The target is the core-binding (CB) domain-containing protein from Faecalitalea cylindroides.

Target sequence: MAIYSRMHNGKKQWQYRTYYKAIDGSRKQKNSKWFDTKKEAVLEESVFIQRKKDEPYCNLTFKEVCDLWMEQNYRRLKPTTCYTKKVYINMLSPFHDIKIENIKSVDVDTFFESKKSKS

Starting binder sequence: MMSAKEYKRRLASNIRALKRLLRELKRKKKKSEKERMLERVIENLIEFARAILRNFRKYGDDEELYKIYVIAYEVTEFALKQIEKEIRKSQ

The two are predicted to dock like this:
């Protein structure tokens, strides 16, 4: 937990910078917006950390699920297998930014139609 | 490496497992917000996997489509395992 301050247009503002454990087990850093009070920054950090502990899988994108899968399986797979799976994941790039809860059958149908029309 | 036919079979098996988990959640009288979100995730994964299977039946064993089935199976299998884990935590 680290709280930083700055002067902006004559006003003191506050930011939290915190590390959290991503779902894939990796350590990531969140830098907040600048708040008008220290109390606000501290409170919002607590809210952020609790939300990350409770974050449901449905907030993940397709790419994030793929990355989680790779991270959990990476050490038991041969390097060439990991490379091949990364290539396959990249072929599904039209889905990468879609949240899992929002993937629709039309997205799949559209993807396959685009592949069929290319020879 | 598994054939496209084998990946198709395993994807269908994953759909059946997802349907079983969905029925388990729907039987609960009181569900947490997390459990309601898991219901939506399961429903969309089933829809995704069904669409993959439908398109495989339509277009056959194209080499490019084989790669898609590999990932579709593995993503759904991983998601299934994570959902089972989350449901067990709520017991």
């Amino acid at each position: 937990m680290a709280i930083y301050s700055r002067m902006h247009n004559g006003k003191k503002q506050w930011q939290y910078r915190t590390y959290y454990k991503a779902i894939d087990g990796s350590r990531k850093q969140k830098n907040s917006k600048w708040f008008d009070t220290k109390k606000e920054a501290v409170l919002e950090e607590s809210v952020f950390i609790q939300r990350k502990k409770d974050e449901p899988y449905c907030n993940l994108t397709f790419k994030e699920v793929c990355d989680l899968w790779m991270e959990q399986n990476y050490r038991r797979l041969k390097p060439t297998t990991c490379y091949t799976k990364k290539v396959y994941i990249n072929m599904l790039s039209p889905f990468h930014d879609i949240k899992i809860e929002n993937i629709k059958s039309v997205d799949v149908d559209t993807f396959f139609e685009s592949k069929k029309s290319k020879s | 490496m598994m054939s496209a036919k084998e990946y198709k079979r395993r994807l269908a098996s994953n759909i059946r497992a997802l349907k079983r988990l969905l029925r388990e959640l729907k039987r609960k009288k009181k569900k947490s917000e997390k459990e309601r979100m898991l219901e939506r995730v399961i429903e969309n994964l089933i829809e995704f996997a069904r669409a993959i299977l439908r398109n495989f039946r339509k277009y056959g064993d194209d080499e490019e489509l084989y790669k898609i089935y590999v990932i579709a199976y593995e993503v759904t299998e991983f998601a299934l395992k994570q959902i089972e884990k989350e449901i067990r935590k709520s017991q």

Every structure and every shift in binding described here comes from computation, with nothing measured.

## Step 1: Isoleucine at 41

What does V41->I, in the binder's second helix, do? Predicted binding is about the same, so the starting binder remains the working design. Valine rests against target C58 and E101, while the larger isoleucine keeps only C58. Elsewhere, binder I71 gains target I89, and binder E74 stops packing against target K85.

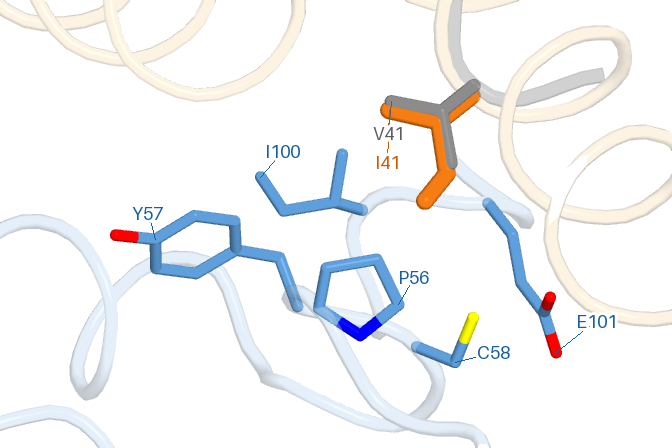
V41->I near target C58 and E101, with the old side chain gray, the new one orange and target residues blue. Only one of the repeated predictions is pictured each time, with dashes for its possible hydrogen bonds; the text goes by what most predictions agree on, which may be fewer bonds.

## Step 2: Alanine at 41

What if the same side chain shrinks, with V41->A? The swap makes little difference to predicted binding and is not kept. Alanine still reaches target C58 and E101, which suggests that greasy bulk matters little here.

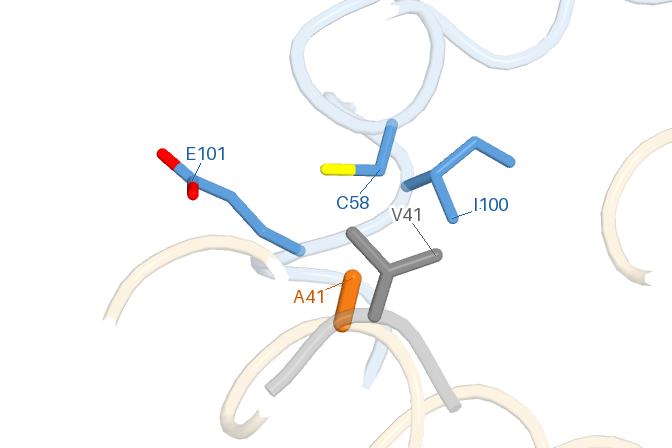
V41->A beside target C58, I100 and E101.

## Step 3: Positions 44, 54 and 86

How does N44->F + R54->I + E86->R fare? Predicted binding is weaker, and the swaps are dropped. In the binder's second helix, N44 hydrogen-bonds to the backbone of target E101, and R54 forms a salt bridge with target D109. In its third, E86 lies against target Y57. The variant cannot be placed reliably, but neither phenylalanine nor isoleucine can supply those polar links, a plausible cost.

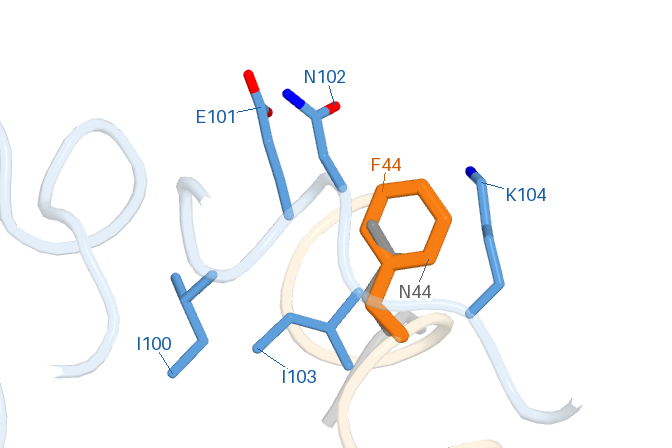
N44->F near target E101, N102 and I103.

## Step 4: Positions 48, 51 and 64

What follows from F48->I + A51->K + E64->L? The set weakens predicted binding and is discarded. Binder F48 ordinarily nestles against target F62, I103 and V108, A51 against target S105 and V108, and E64 against target M91. The new arrangement is uncertain. Losing the ring while putting a long, charged lysine in alanine's small space may spoil the fit around target V108.

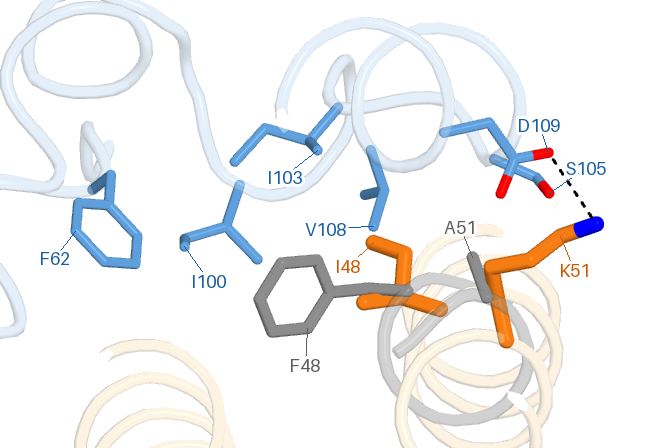
F48->I + A51->K among target F62, I103, S105 and V108.

## Step 5: Along the third helix

Does E64->Q + F78->L + E86->Y change anything? Predicted binding holds level, and the working design stays. Binder Q64 only grazes target M91, and Y86 lets go of target Y57. L78 keeps phenylalanine's contacts with target V65, L68 and W69 but misses Q72. These losses may be offset elsewhere, as binder E47 hydrogen-bonds to the backbone of target S105 and binder Y69 meets target F112.

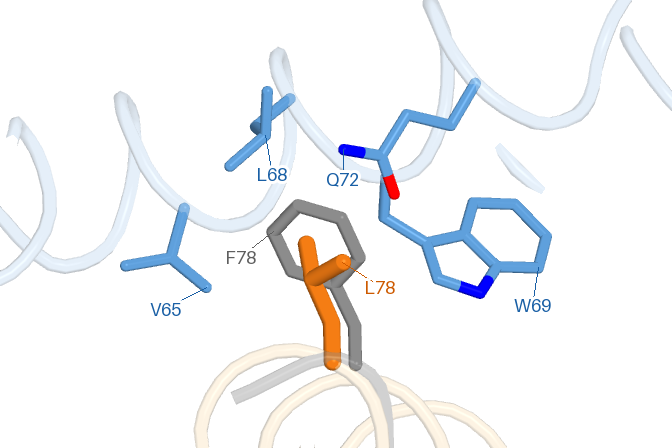
F78->L facing target V65, L68, W69 and Q72.

## Step 6: Rearranging arginines

Where does R54->S + Y59->F + E64->R + Q82->R lead? It gives weaker predicted binding and is set aside. The swaps remove R54's salt bridge to target D109 and the Y59 hydroxyl that bonds to target E113. They also replace E64, beside target M91, and Q82, which hydrogen-bonds to target Y57 and Q72. Lost polar links could be responsible, though there is no dependable structure to check.

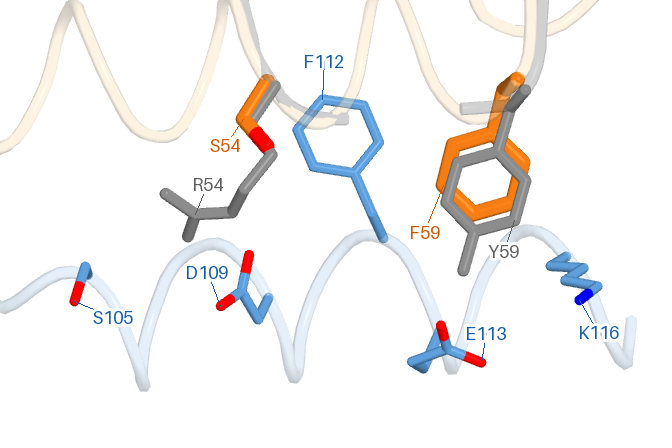
R54->S + Y59->F near target D109, F112, E113 and K116.

## Step 7: Positions 66 and 68

How does the third helix take Y66->W + I68->R? Binding is predicted to be weaker, so neither swap stays. Binder Y66 only skims target Y88, whereas I68 sits against target L92, F111 and F112. Burying a charge among such nonpolar groups is usually costly, making arginine the likelier cause, but the swaps come together and the variant's placement is unclear.

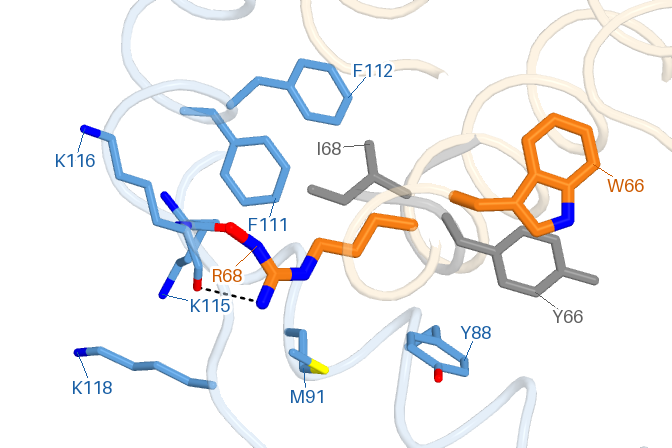
Y66->W + I68->R near target Y88, M91, F111 and F112.

## Step 8: Positions 40 and 47

What about R40->E + E47->Y in the second helix? This pair weakens predicted binding and is left behind. Binder R40 and E47 merely brush target E101 and S105, respectively, and the variant yields no trustworthy complex, so contacts explain little. The new glutamate might repel target E101.

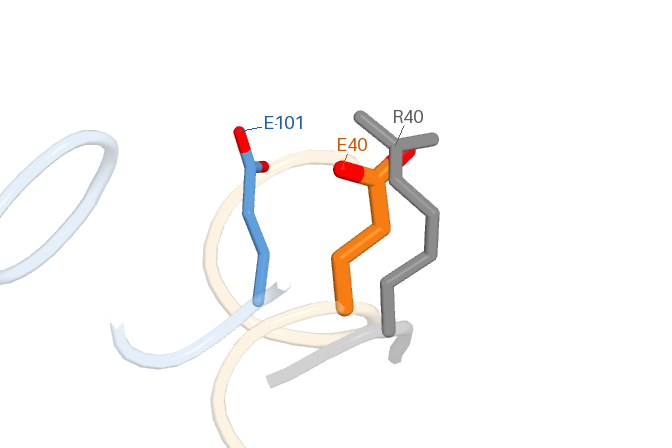
R40->E beside target E101.

## Step 9: Threonine at 41

What does V41->T bring? Predicted binding is stronger, and T41 enters the working design. Threonine keeps valine's contact with target C58 but not E101. Elsewhere, binder D62 gains a salt bridge to target K116, while binder E86 eases off target Y57. Since neither isoleucine nor alanine helps, the hydroxyl may suit this partly polar spot, although the local contacts do not show how.

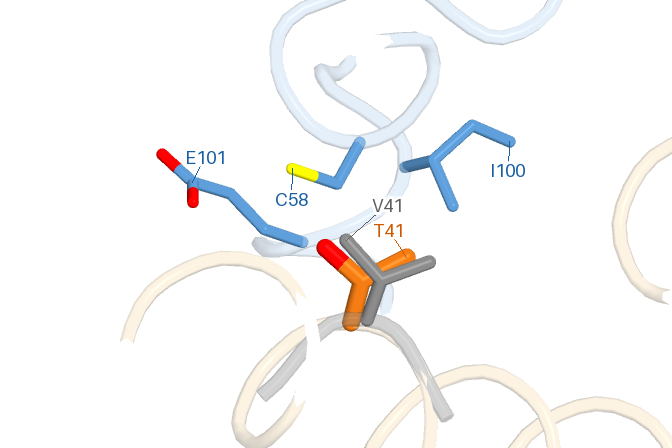
V41->T near target C58, I100 and E101.

## Step 10: Glutamine at 86

Does removing a charge with E86->Q matter? Predicted binding is essentially unchanged, and the swap is not adopted. Glutamate hardly reaches target Y57, whereas glutamine hydrogen-bonds to its backbone. A new hydrogen bond need not be a net gain, perhaps because both partners give up bonds to water.

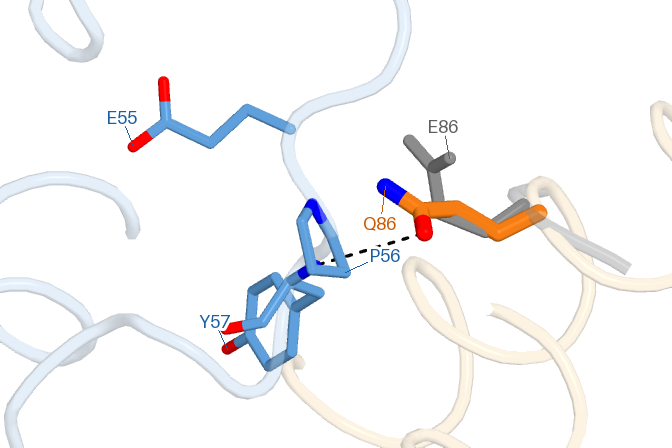
E86->Q beside target E55, P56 and Y57.

## Step 11: Rearranging lysines

What happens with K34->A + L38->K + N55->D + I71->K? Predicted binding is far weaker, and all are rejected. Binder K34 lightly touches target D54 and P56, and L38 meets target C58. Binder N55 hydrogen-bonds to target D109 and leans on F112, while binder I71 fits against target Y88, I89 and L92.

No reliable complex emerges. Plausibly, aspartate repels target D109 and lysine at 71 forces a charge into a greasy patch, but the damage cannot be assigned to one swap.

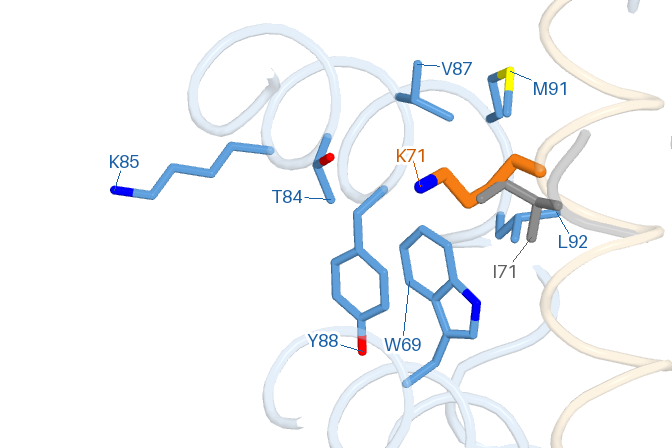
I71->K among target K85, Y88, M91 and L92.

## Step 12: Valine at 45

How does the second helix respond to L45->V? With valine, predicted binding is weaker, so leucine stays. The shorter side chain scarcely reaches target I100, which leucine presses against, and new contacts from binder I68 to target M91 and binder I71 to target K85 do not compensate. Reduced reach may matter, as may valine's poorer tendency to form helices.

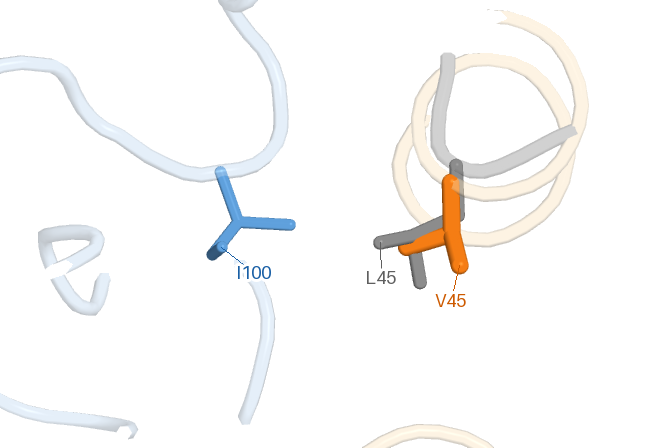
L45->V next to target I100.

## Step 13: Two glutamates

What comes of E74->D + E86->Q in the third helix? Together they strengthen predicted binding and join the working design. The shorter D74 preserves both the packing against target W69 and the salt bridge to target K85, while Q86 only skirts target E55, P56 and Y57. Binder M1 gains target Y88, binder V70 gains target K85, and binder M37 loses target N59.

Because E86->Q alone changes little, D74 appears to make the difference, at least alongside Q86. A less flexible acid may hold the same bridge at lower cost.

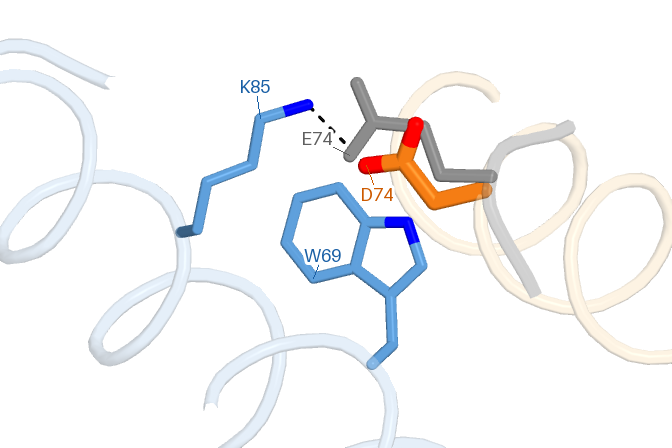
E74->D with target W69 and K85.

## Step 14: Positions 41, 48 and 79

How does T41->I + F48->M + A79->I compare? Predicted binding is much the same, leaving the working design as it is. Binder I41 still meets target C58. Methionine retains target I103 but loses the ring's contacts with F62 and V108, while binder position 79 moves from target Y57 to V65 and I100. That new packing might balance the losses, which include binder L45's contact with target I100.

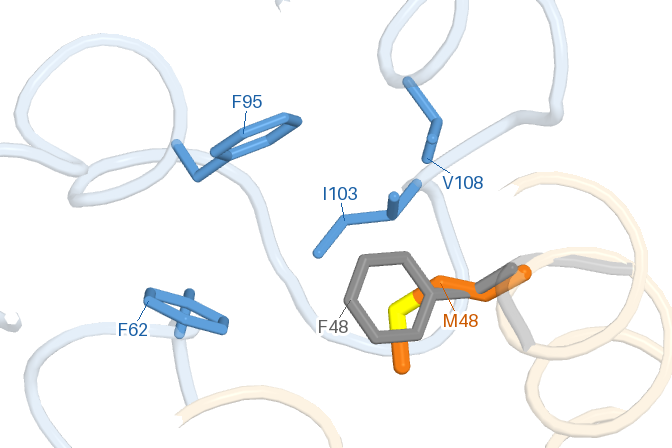
F48->M among target F62, F95, I103 and V108.

## Step 15: Histidine at 54

What is the effect of R54->H? Predicted binding becomes weaker, and arginine is retained. Its salt bridge to target D109 gives way to a glancing touch from histidine, which is shorter and mostly uncharged. This lone swap points to the value of the bridge, consistent with both earlier sets that remove R54.

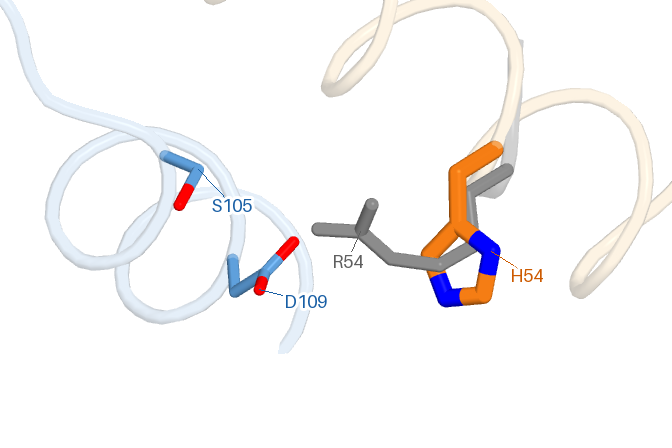
R54->H near target S105 and D109.

## Step 16: Positions 45, 47 and 62

Does L45->I + E47->L + D62->W shift the balance? There is no real change in predicted binding, and none is kept. In the binder's loop, W62 trades the salt bridge with target K116 for packing against it, possibly an even exchange. Binder position 47 still just brushes target S105. Binder I45 loses target I100, so that contact alone may not explain valine's result.

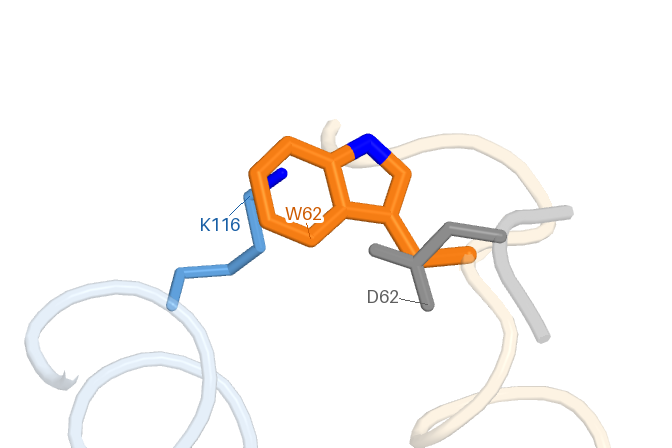
D62->W beside target K116.

## Step 17: Positions 31, 38, 79 and 82

What results from K31->R + L38->I + A79->T + Q82->L? Predicted binding comes out stronger, and the working design takes all of them. Binder position 31, in a loop, stays clear of the target, and 38 remains marginal at target C58. T79 gives up alanine's packing against target Y57 for faint contact with V65 and I100.

Binder L82 lies against target Y57 as glutamine does, and its nonpolar surface may suit that ring better, though no swap is isolated. Elsewhere, binder Q86 gains target P56, while binder L45 and F78 lose target I100 and Y57, respectively.

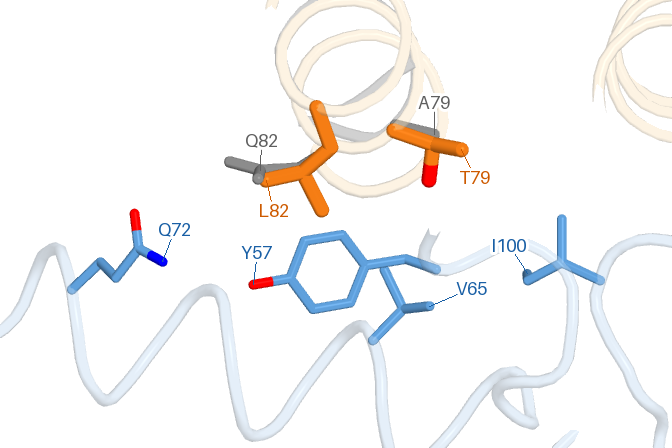
A79->T + Q82->L near target Y57, V65, Q72 and I100.

## Step 18: Leucine at 69

What does Y69->L do in the third helix? It makes predicted binding stronger and is carried forward. Tyrosine rests on target F112, whereas leucine has no consistent target contact in this model, and binder F56 now meets F112. Removing the bulky ring may let neighboring side chains settle more comfortably.

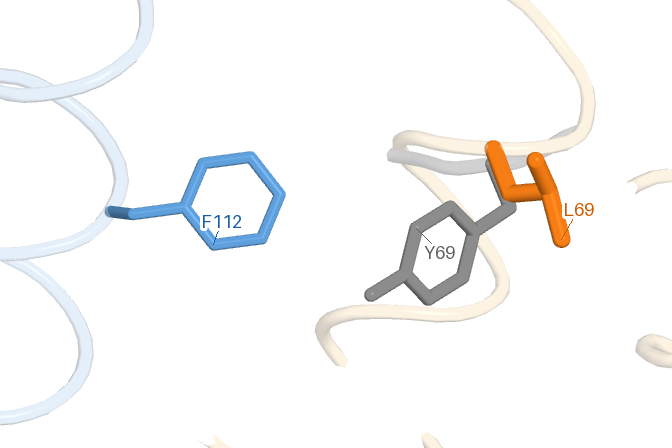
Y69->L near target F112.

## Step 19: Positions 37, 67 and 78

How does M37->S + K67->Q + F78->L turn out? Predicted binding is stronger, and these swaps are kept. Binder S37 drops methionine's faint contacts with target C58 and E101. Q67 keeps target Y88 but not M91, and L78 keeps target V65, L68 and W69 but not Q72.

Elsewhere, binder T41 hydrogen-bonds to target E101, and binder E64 and L65 gain target M91 and K115, respectively, while binder M1 and I52 lose contacts. The benefit may come from this wider adjustment. F78->L also appears in the neutral set of step 5, so it cannot take the credit alone.

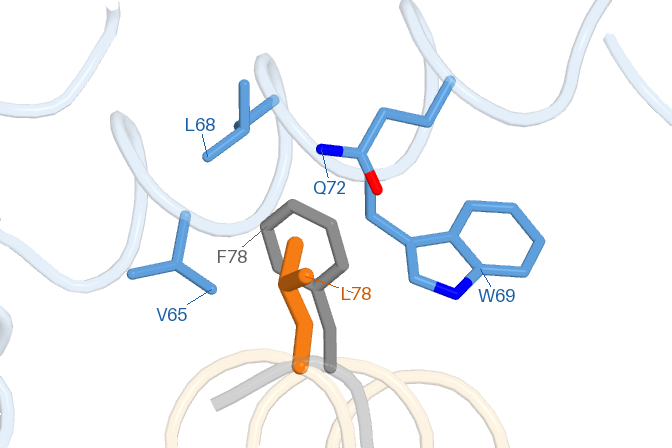
F78->L against target V65, L68, W69 and Q72.

## What this target wants

The working design after step 19 is the best overall, with far stronger predicted binding than the start.

Final binder sequence: MMSAKEYKRRLASNIRALKRLLRELKRKKKRSEKERSIERTIENLIEFARAILRNFRKYGDDEELYQILVIAYDVTELTLKLIEKQIRKSQ

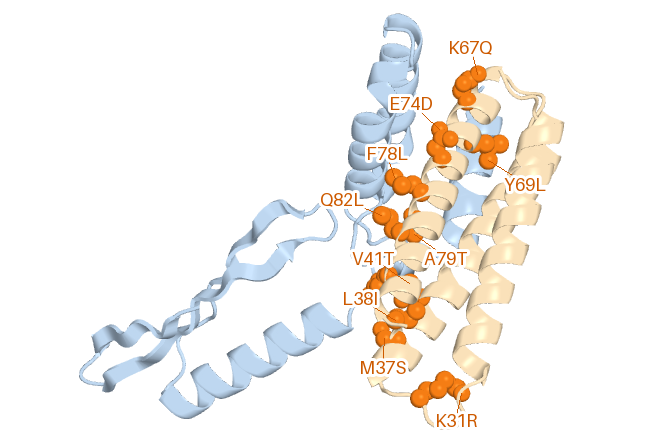
The final complex, with the target pale blue, the binder pale orange and side chains that differ from the start as orange spheres.

The predictions favor a nonpolar center. Binder I68 and I71 cover the target surface around Y88, L92 and F112, with binder L69 also reaching F112 in the final model. Binder F48 and the small A51 meet target V108, while binder V75, L78 and L82 span target F62, V65, L68, W69 and Y57. Leucine suffices at binder position 78 and is preferred to tyrosine at 69.

Around that center, they favor matched polar partners: binder R54 and N55 for target D109, binder K58 for target E113, a short acid at binder 74 for target K85, and binder T41 and N44 for target E101. Target K116 pairs with binder D62, though tryptophan appears tolerable there.

They argue against histidine at binder 54 and valine at 45. Less certainly, since the evidence comes from combined swaps, they disfavor long, positively charged side chains at binder 51, 68 and 71, and acids at 40 and 55, where the target already presents negative charge.